Side-chain changes in a nanobody against a Rhodobacterales dehydratase

The surface this nanobody covers is a largely hydrophobic patch of helix and strand, bordered by a loop with exposed backbone. It belongs to a putative (3R)-hydroxymyristoyl-acyl-carrier-protein dehydratase from Rhodobacterales. The structures here are predictions, and every change in binding is computed from them, not measured.

Target: MIGEDALERMPHKGAMRLIDRIISVEKDQIRCEGVAHGDADYPLRLNGILYAANLVELGAQAAAAHASIGDLKGNHTGLLIGLQNITLAISVITECSGRLQVSARQLHFDGNGALYDFSIGSEKMTYVEGRATLKMQGEAE

Starting nanobody: QVQLVESGGALVQPGGSLRLSCAASGFTQPIYLARWYRQAPGKEREWVAGMRTSDSETSYEDSVKGRFTISRDDARNTVYLQMNSLKPEDTAVYYCNVYSLGTYWGQGTQVTVSS

Backbone model:
């Protein structure tokens, strides 16, 4: 197999990051605000439609951000390896203004893995809740 | 435009001291973590020191504990690494690394410890 120097390819720089800012960080919780989702080319839209189930990616990114801030060494990368307990209040997001609000709460951390509950919504309602399991991987030897 | 610029690398004798600086500019979010890494010729890049900015908690690689100190000047948005009692084994390119909604790296500054 012919490998490139960038074997860890990034398909879209910045385009895959869906969190625009961190609002607050606590020991076991992070609150974030998503990039504006009203544009037709918002990464999570499929043929112009924003399905609520696709918002789980924001939850995963918030959890990964919280795990990253807790890792002073930067020796570990939090990889999403599981999603569970997904609840959708609606199937399609039609609101085009404002920004999604994302929170993640760490339920467990043991050096090898982390478990987070997350929620994504607007100021008025929660669209998606779920649980993310992260594997904390060290740099390859 | 986000930039991290390291400076302060120099040639110094064993037992000497250096202070590295990492000036951060263009960030729209706070820096939540500041870290220093180093890479000696022919070796993998290794973590040296880290600091969480919210509570100033620090951590150090064992071989530099007691000799190196990471710190930050909030007014200048600059991260420092004070290196004392330098040894030839500390010879490396030193890189600043920060977390601010993603990880950012500087281009490095050369430290050479030789008699």
């Amino acid at each position: 197999m012919i490998g490139e120097d960038a074997l860890e390819r990034m398909p879209h720089k910045g385009a895959m990051r869906l969190i625009d800012r961190i609002i607050s960080v606590e020991k076991d919780q992070i609150r974030c605000e998503g990039v504006a989702h009203g544009d037709a080319d918002y990464p999570l839209r499929l043929n112009g439609i924003l399905y609520a189930a696709n918002l789980v990616e924001l939850g995963a990114q918030a959890a990964a951000a919280h795990a990253s801030i807790g890792d002073l060494k930067g020796n570990h990368t939090g990889l999403l390896i599981g999603l569970q307990n997904i609840t959708l209040a609606i199937s399609v997001i039609t609101e085009c203004s404002g920004r999604l609000q994302v929170s993640a709460r760490q339920l467990h951390f043991d050096g090898n893995g982390a478990l987070y509950d997350f929620s994504i919504g607007s100021e008025k309602m929660t669209y998606v809740e779920g649980r993310a399991t992260l594997k904390m991987q060290g740099e390859a030897e | 435009q986000v930039q991290l610029v390291e400076s302060g690398g120099a040639l110094v004798q064993p037992g000497g001291s250096l202070r590295l600086s990492c000036a951060a500019s263009g960030f729209t979010q706070p820096i939540y973590l500041a870290r220093w890494y180093r890479q000696a010729p022919g070796k993998e890049r290794e973590w040296v020191a880290g600091m969480r900015t919210s509570d100033s908690e620090t951590s150090y690689e064992d071989s530099v504990k007691g000799r190196f100190t990471i710190s930050r000047d909030d007014a200048r948005n600059t991260v420092y690494l004070q290196m004392n009692s330098l040894k030839p084994e500390d010879t490396a390119v030193y890189y600043c690394n920060v977390y601010s909604l993603g990880t950012y790296w500087g281009q490095g500054t050369q430290v050479t410890v030789s008699s």

Numbering is sequential along each chain, not an antibody scheme. Initially, the binder's Gln29, Tyr32, Leu33, Tyr99 and Leu101 cover the patch around target Ile22, Val25 and Ile69. Its Arg35, Tyr37, Trp47, Glu57 and Ser59 meet the target loop from Asp71 to Gly74. All mutations are in the binder, and each mutant is made from and compared with the template, the best design so far.

1. Upon mutating arginine 52 to phenylalanine and tyrosine 99 to alanine, the complex is predicted to form much less readily. No reliable pose emerges. Arg52 in CDR2 only grazes the target, whereas Tyr99 in CDR3 lies against target helix residues Ala65, Ser68 and Ile69, so losing its ring is a plausible cause.

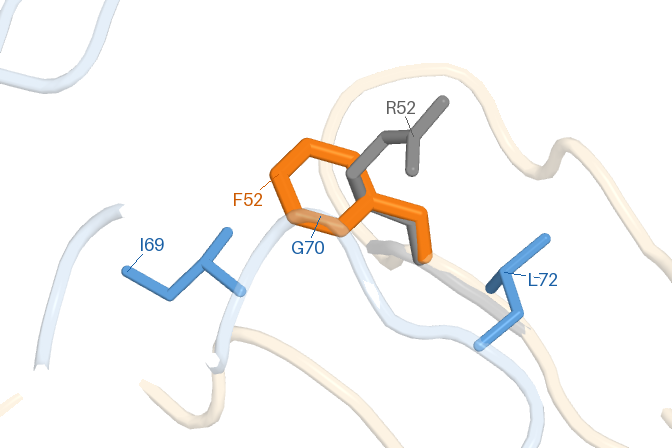
Arginine 52 to phenylalanine, overlaid on the template pose near Ile69, Gly70 and Leu72, with old side chains gray, new ones orange and target residues blue. In every panel, a dashed line is a polar contact in that particular model; some don't hold up in repeat predictions, and the text doesn't count them.

2. Changing glycine 50 to methionine, arginine 52 to glycine and leucine 101 to alanine is computed to be very unfavorable for binding. The binder has no dependable placement. Alanine probably cannot replace CDR3 Leu101 against target Arg17 and Ile22, and methionine may crowd target Leu72.

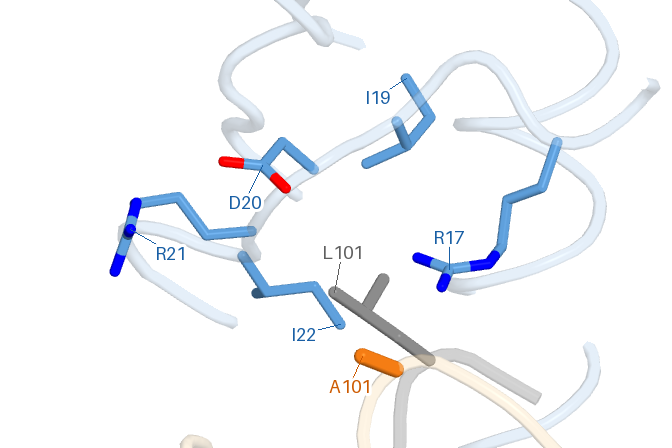
Leucine 101 to alanine, overlaid on the template pose near target Arg17 and Ile22.

3. With tyrosine 32 to isoleucine, threonine 58 to asparagine and leucine 101 to glycine, predicted affinity sinks far below the template's. The pose is uncertain. Tyr32 in CDR1 spans target Ile22, Val25 and Ile69, so shortening it along with Leu101 may uncover much of the patch. Thr58 only brushes target Leu72.

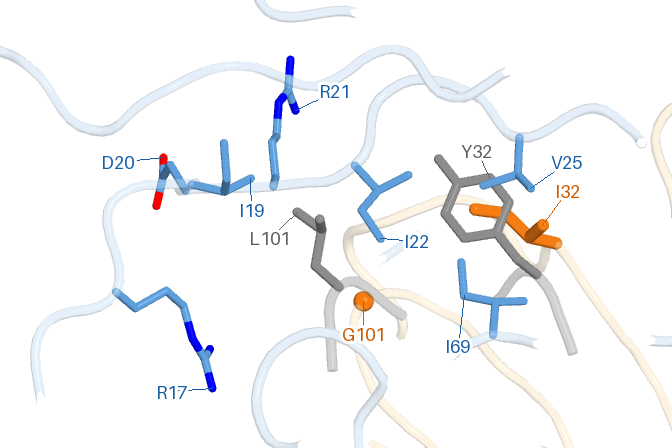
Leucine 101 to glycine and tyrosine 32 to isoleucine, beside target Arg17, Ile22, Val25 and Ile69.

4. After tyrosine 32 to histidine, leucine 33 to proline and arginine 52 to tyrosine, the modelled complex forms far less readily. No clear pose results. Both CDR1 residues pack on target Ile69 in the template; histidine is more polar, and proline could distort the backbone.

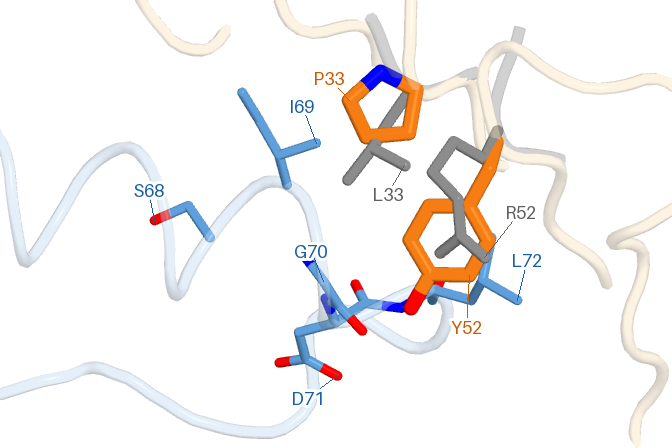
Arginine 52 to tyrosine and leucine 33 to proline, overlaid on the template pose near target Ile69 and Leu72.

5. Combining leucine 33 to tyrosine, arginine 35 to phenylalanine and arginine 52 to glycine is predicted to be strongly unfavorable. The binder docks differently, with Tyr33 on target Leu83 and Ile86, and Phe35 on target Ala53 and Ile86. Phenylalanine cannot reproduce Arg35's hydrogen bond to the target Asp71 backbone, which may help explain the move.

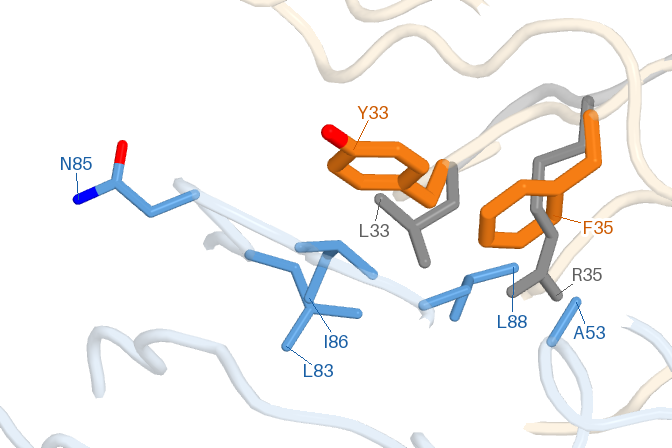
Arginine 35 to phenylalanine and leucine 33 to tyrosine near target Ala53, Leu83 and Ile86, with the old binder overlaid on the new pose.

6. For glutamine 29 to methionine with tyrosine 99 to valine, expected affinity falls below the template's. Met29 packs on target Arg21 and Ile22 but lacks glutamine's hydrogen bond to the Ile22 backbone. Val99 keeps target Ser68 and Ile69 but misses Ala65. The pose shifts, and a new contact between binder Leu33 and target Asp71 apparently does not compensate.

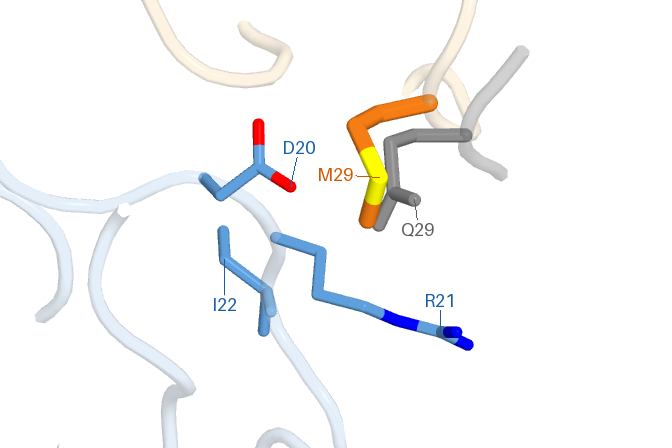
Glutamine 29 to methionine, beside target Asp20, Arg21 and Ile22.

7. Upon mutating tyrosine 32 to phenylalanine and leucine 101 to glycine, the complex is predicted to form less readily. The pose shifts, yet Phe32 retains target Ile22, Val25 and Ile69. Gly101 makes no lasting contact, so the missing leucine is the likelier cause.

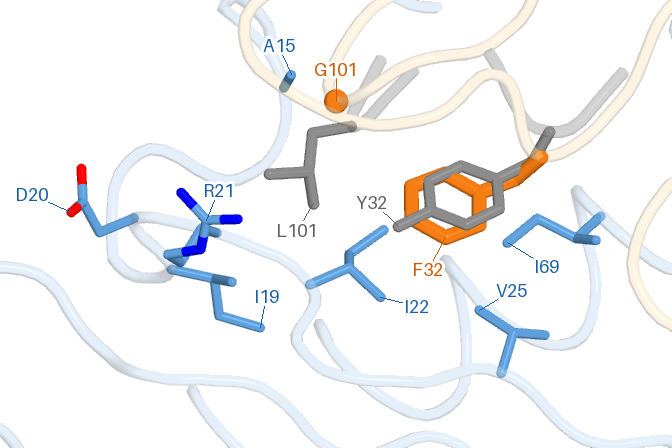
Tyrosine 32 to phenylalanine and leucine 101 to glycine, beside target Ile22, Val25 and Ile69.

8. Together, tyrosine 32 to alanine, leucine 33 to isoleucine and leucine 101 to threonine are computed to be highly unfavorable. No trustworthy pose remains. Alanine and threonine offer less nonpolar surface to target Ile22, and isoleucine's branching may alter the fit on target Ile69.

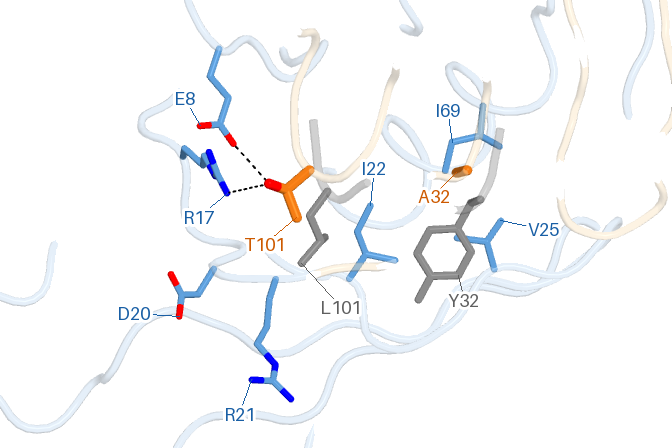
Leucine 101 to threonine and tyrosine 32 to alanine, beside target Arg17, Ile22, Val25 and Ile69.

9. With tyrosine 32 to tryptophan, leucine 33 to phenylalanine and tyrosine 99 to serine, modelled affinity drops far below the template's. The docking is unresolved. All three positions normally touch target Ile69, so the larger rings may crowd it while serine leaves a gap.

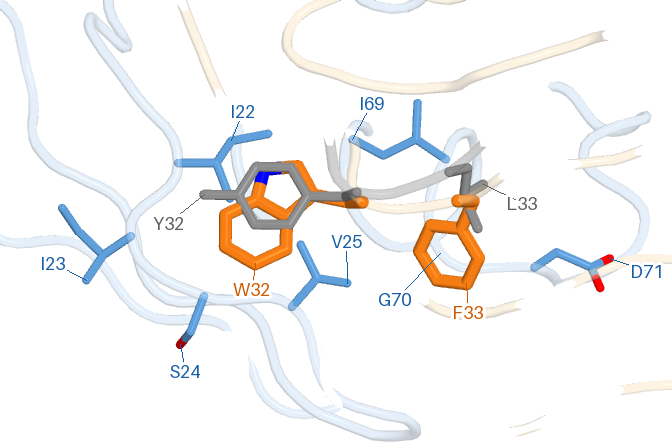
Leucine 33 to phenylalanine and tyrosine 32 to tryptophan, beside target Ile22, Val25 and Ile69.

10. After tyrosine 32 to methionine, serine 54 to phenylalanine and serine 100 to tyrosine, the complex is predicted to form more readily. Flexible Met32 keeps tyrosine's partners. Neither serine has a steady contact, but Phe54 in CDR2 reaches target Val25, Glu26, Lys27 and Ile69, while Tyr100 in CDR3 packs on target Ile22 and hydrogen-bonds to its backbone. The pose shifts, and binder Arg35 gains a hydrogen bond to the target Leu72 backbone. Wider coverage probably helps, though no mutation is isolated. This becomes the template.

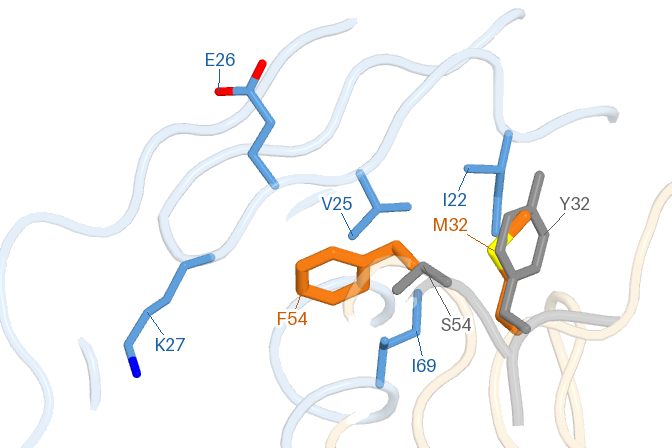
Tyrosine 32 to methionine and serine 54 to phenylalanine, beside target Ile22, Val25, Glu26, Lys27 and Ile69.

11. Changing threonine 53 to isoleucine and glycine 102 to lysine is computed to be favorable for binding. Neither Ile53 in CDR2 nor Lys102 in CDR3 touches the target consistently. Glycine's faint contact with target Ala6 disappears, as does binder Leu101's with target Arg21, so contacts do not explain the gain. Both mutations join the template.

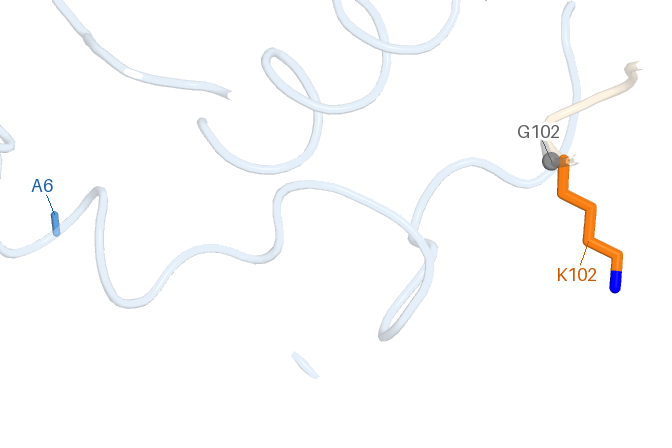
Glycine 102 to lysine, near target Ala6.

12. For arginine 35 to asparagine with phenylalanine 54 to glutamate, predicted affinity sinks far below the template's. The shorter Asn35 loses the hydrogen bonds to target Asp71 and Leu72. Glu54 merely skims target Val25, and its charge may sit badly near target Glu26. Binder Leu33 and Trp47 also release target Leu72, although binder Arg52 gains contacts with it and Ile69.

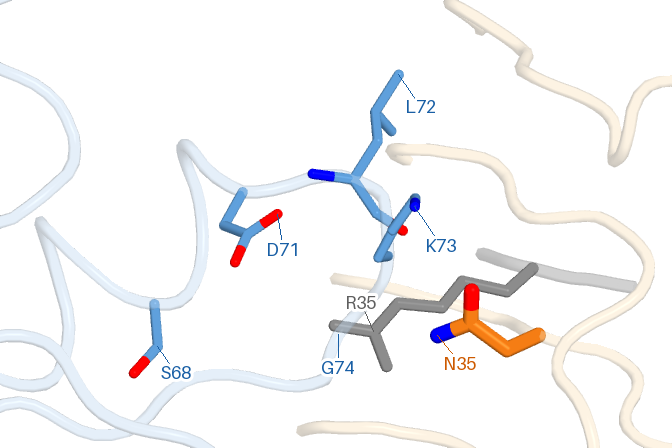
Arginine 35 to asparagine, beside target Asp71, Leu72, Lys73 and Gly74.

13. Upon mutating glutamine 29 to tyrosine, arginine 35 to tryptophan and tyrosine 99 to valine, the modelled complex forms much less readily. The binder relocates: Tyr29 meets target Tyr51, Val99 meets target Leu83, and Trp35 lies along target Leu80 to Leu83, hydrogen-bonding to the Leu80 backbone. Losing both Arg35 and Tyr99 plausibly loosens the original site.

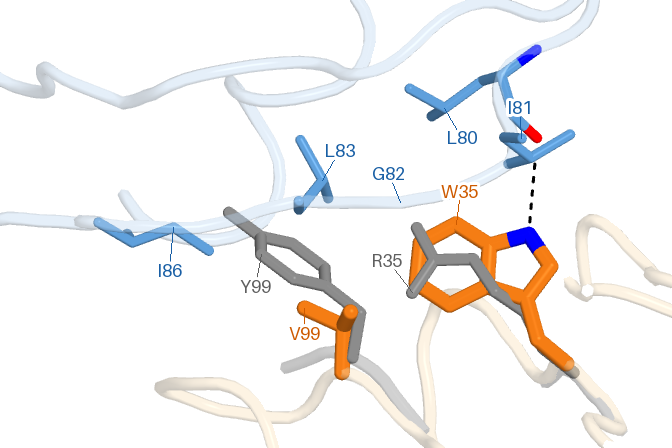
Arginine 35 to tryptophan and tyrosine 99 to valine near target Leu80 to Leu83, with the old binder overlaid on the new pose.

14. Combining arginine 35 to tyrosine, methionine 51 to glycine and tyrosine 100 to phenylalanine is predicted to be very unfavorable. No convincing pose appears. The mutations replace residues that hydrogen-bond to target backbone at Asp71, Leu72 and Ile22. Met51 hardly touches the target, but glycine there could destabilize CDR2.

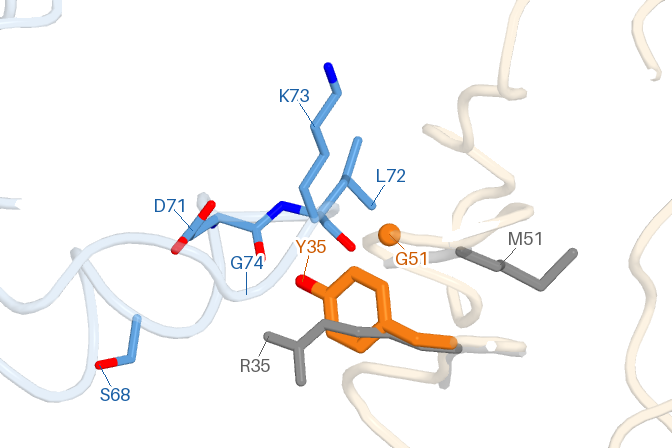
Arginine 35 to tyrosine and methionine 51 to glycine, overlaid on the template pose near target Asp71 to Gly74.

15. With glutamine 29 to lysine and arginine 35 to tyrosine, expected affinity falls far below the template's. Lys29 still packs on target Arg21, pairing like charges. Tyr35 lies along the target loop and hydrogen-bonds to Asp71 but not Leu72. Binder Arg52 gains a hydrogen bond to target Ile69, while binder Leu33 and Tyr99 lose target Leu72 and Ile69, respectively. Keeping the Asp71 bond is apparently not enough.

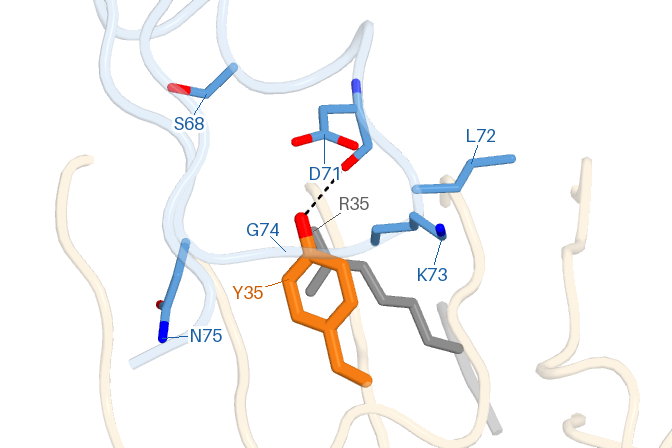
Arginine 35 to tyrosine, beside target Asp71, Leu72, Lys73 and Gly74.

16. After arginine 52 to valine and phenylalanine 54 to leucine, the complex is predicted to form far less readily. Val52 trades target Ile69 for Leu72, and Leu54 keeps target Val25 and Glu26 but loses Lys27 and Ile69. Both side chains leave Ile69, suggesting that reach matters as well as hydrophobicity.

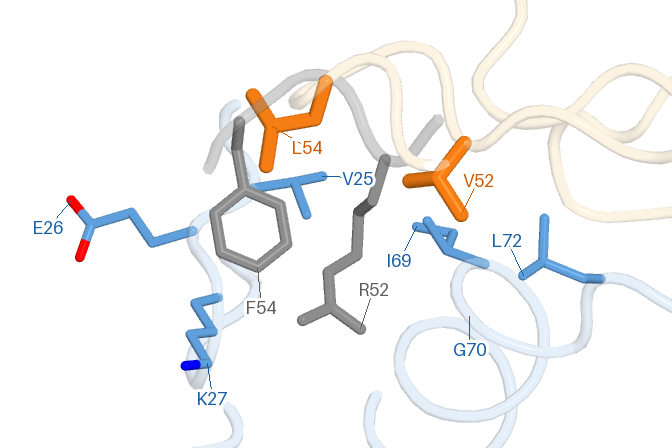
Phenylalanine 54 to leucine and arginine 52 to valine, beside target Val25, Glu26, Lys27, Ile69 and Leu72.

17. Together, glutamine 29 to tyrosine, proline 30 to serine and methionine 51 to leucine are computed to be favorable for binding. Tyr29 stays on target Arg21, Ser30 has no stable contact, and Leu51 only brushes target Leu72. A ring can stack well against arginine, but the unchanged partners leave the gain unexplained. Tyr29 also appears in mutant 13, whose loss therefore probably reflects its other mutations. All three are kept.

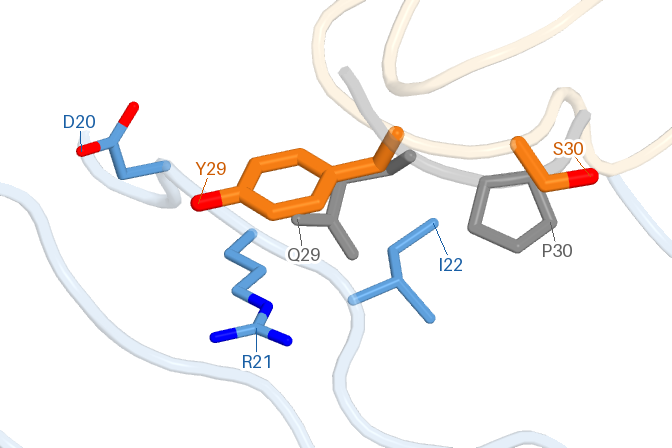
Glutamine 29 to tyrosine and proline 30 to serine, beside target Asp20, Arg21 and Ile22.

The best design carries the mutations of mutants 10, 11 and 17. Its interface is confidently modelled, and it is predicted to bind far better than the starting nanobody.

Final nanobody: QVQLVESGGALVQPGGSLRLSCAASGFTYSIMLARWYRQAPGKEREWVAGLRIFDSETSYEDSVKGRFTISRDDARNTVYLQMNSLKPEDTAVYYCNVYYLKTYWGQGTQVTVSS

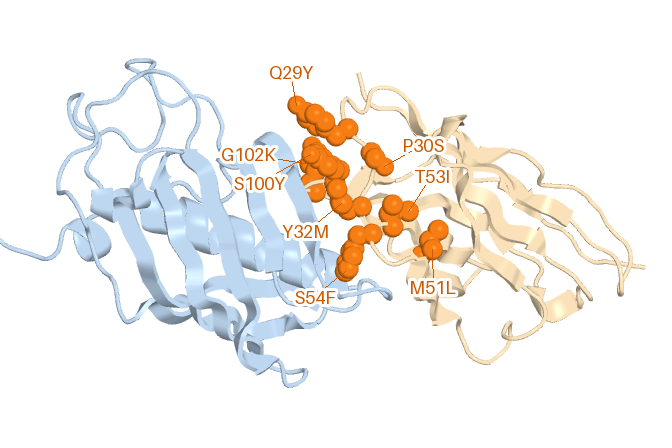
The final complex, with the target pale blue, the binder pale orange and side chains that differ from the start as orange spheres.

The predictions favor broad, mostly nonpolar coverage of target Ile22, Val25 and Ile69. On the binder, that means methionine at 32, leucine at 33 and 101, and aromatic rings at 54, 99 and 100, with Tyr100 also bonding to target backbone. Arg52 adds reach to target Ile69, and tyrosine at 29 suits target Arg21.

At the target's Asp71 to Gly74 loop, they favor backbone hydrogen bonds from binder Arg35, Tyr37 and Trp47, with Glu57 and Ser59 resting on target Leu72. They disfavor mutants that replace Arg35, shrink Phe54, Tyr99 or Leu101, or put a ring at 33. Since every mutant combines mutations, these preferences are inferences, and firmest where the pattern repeats.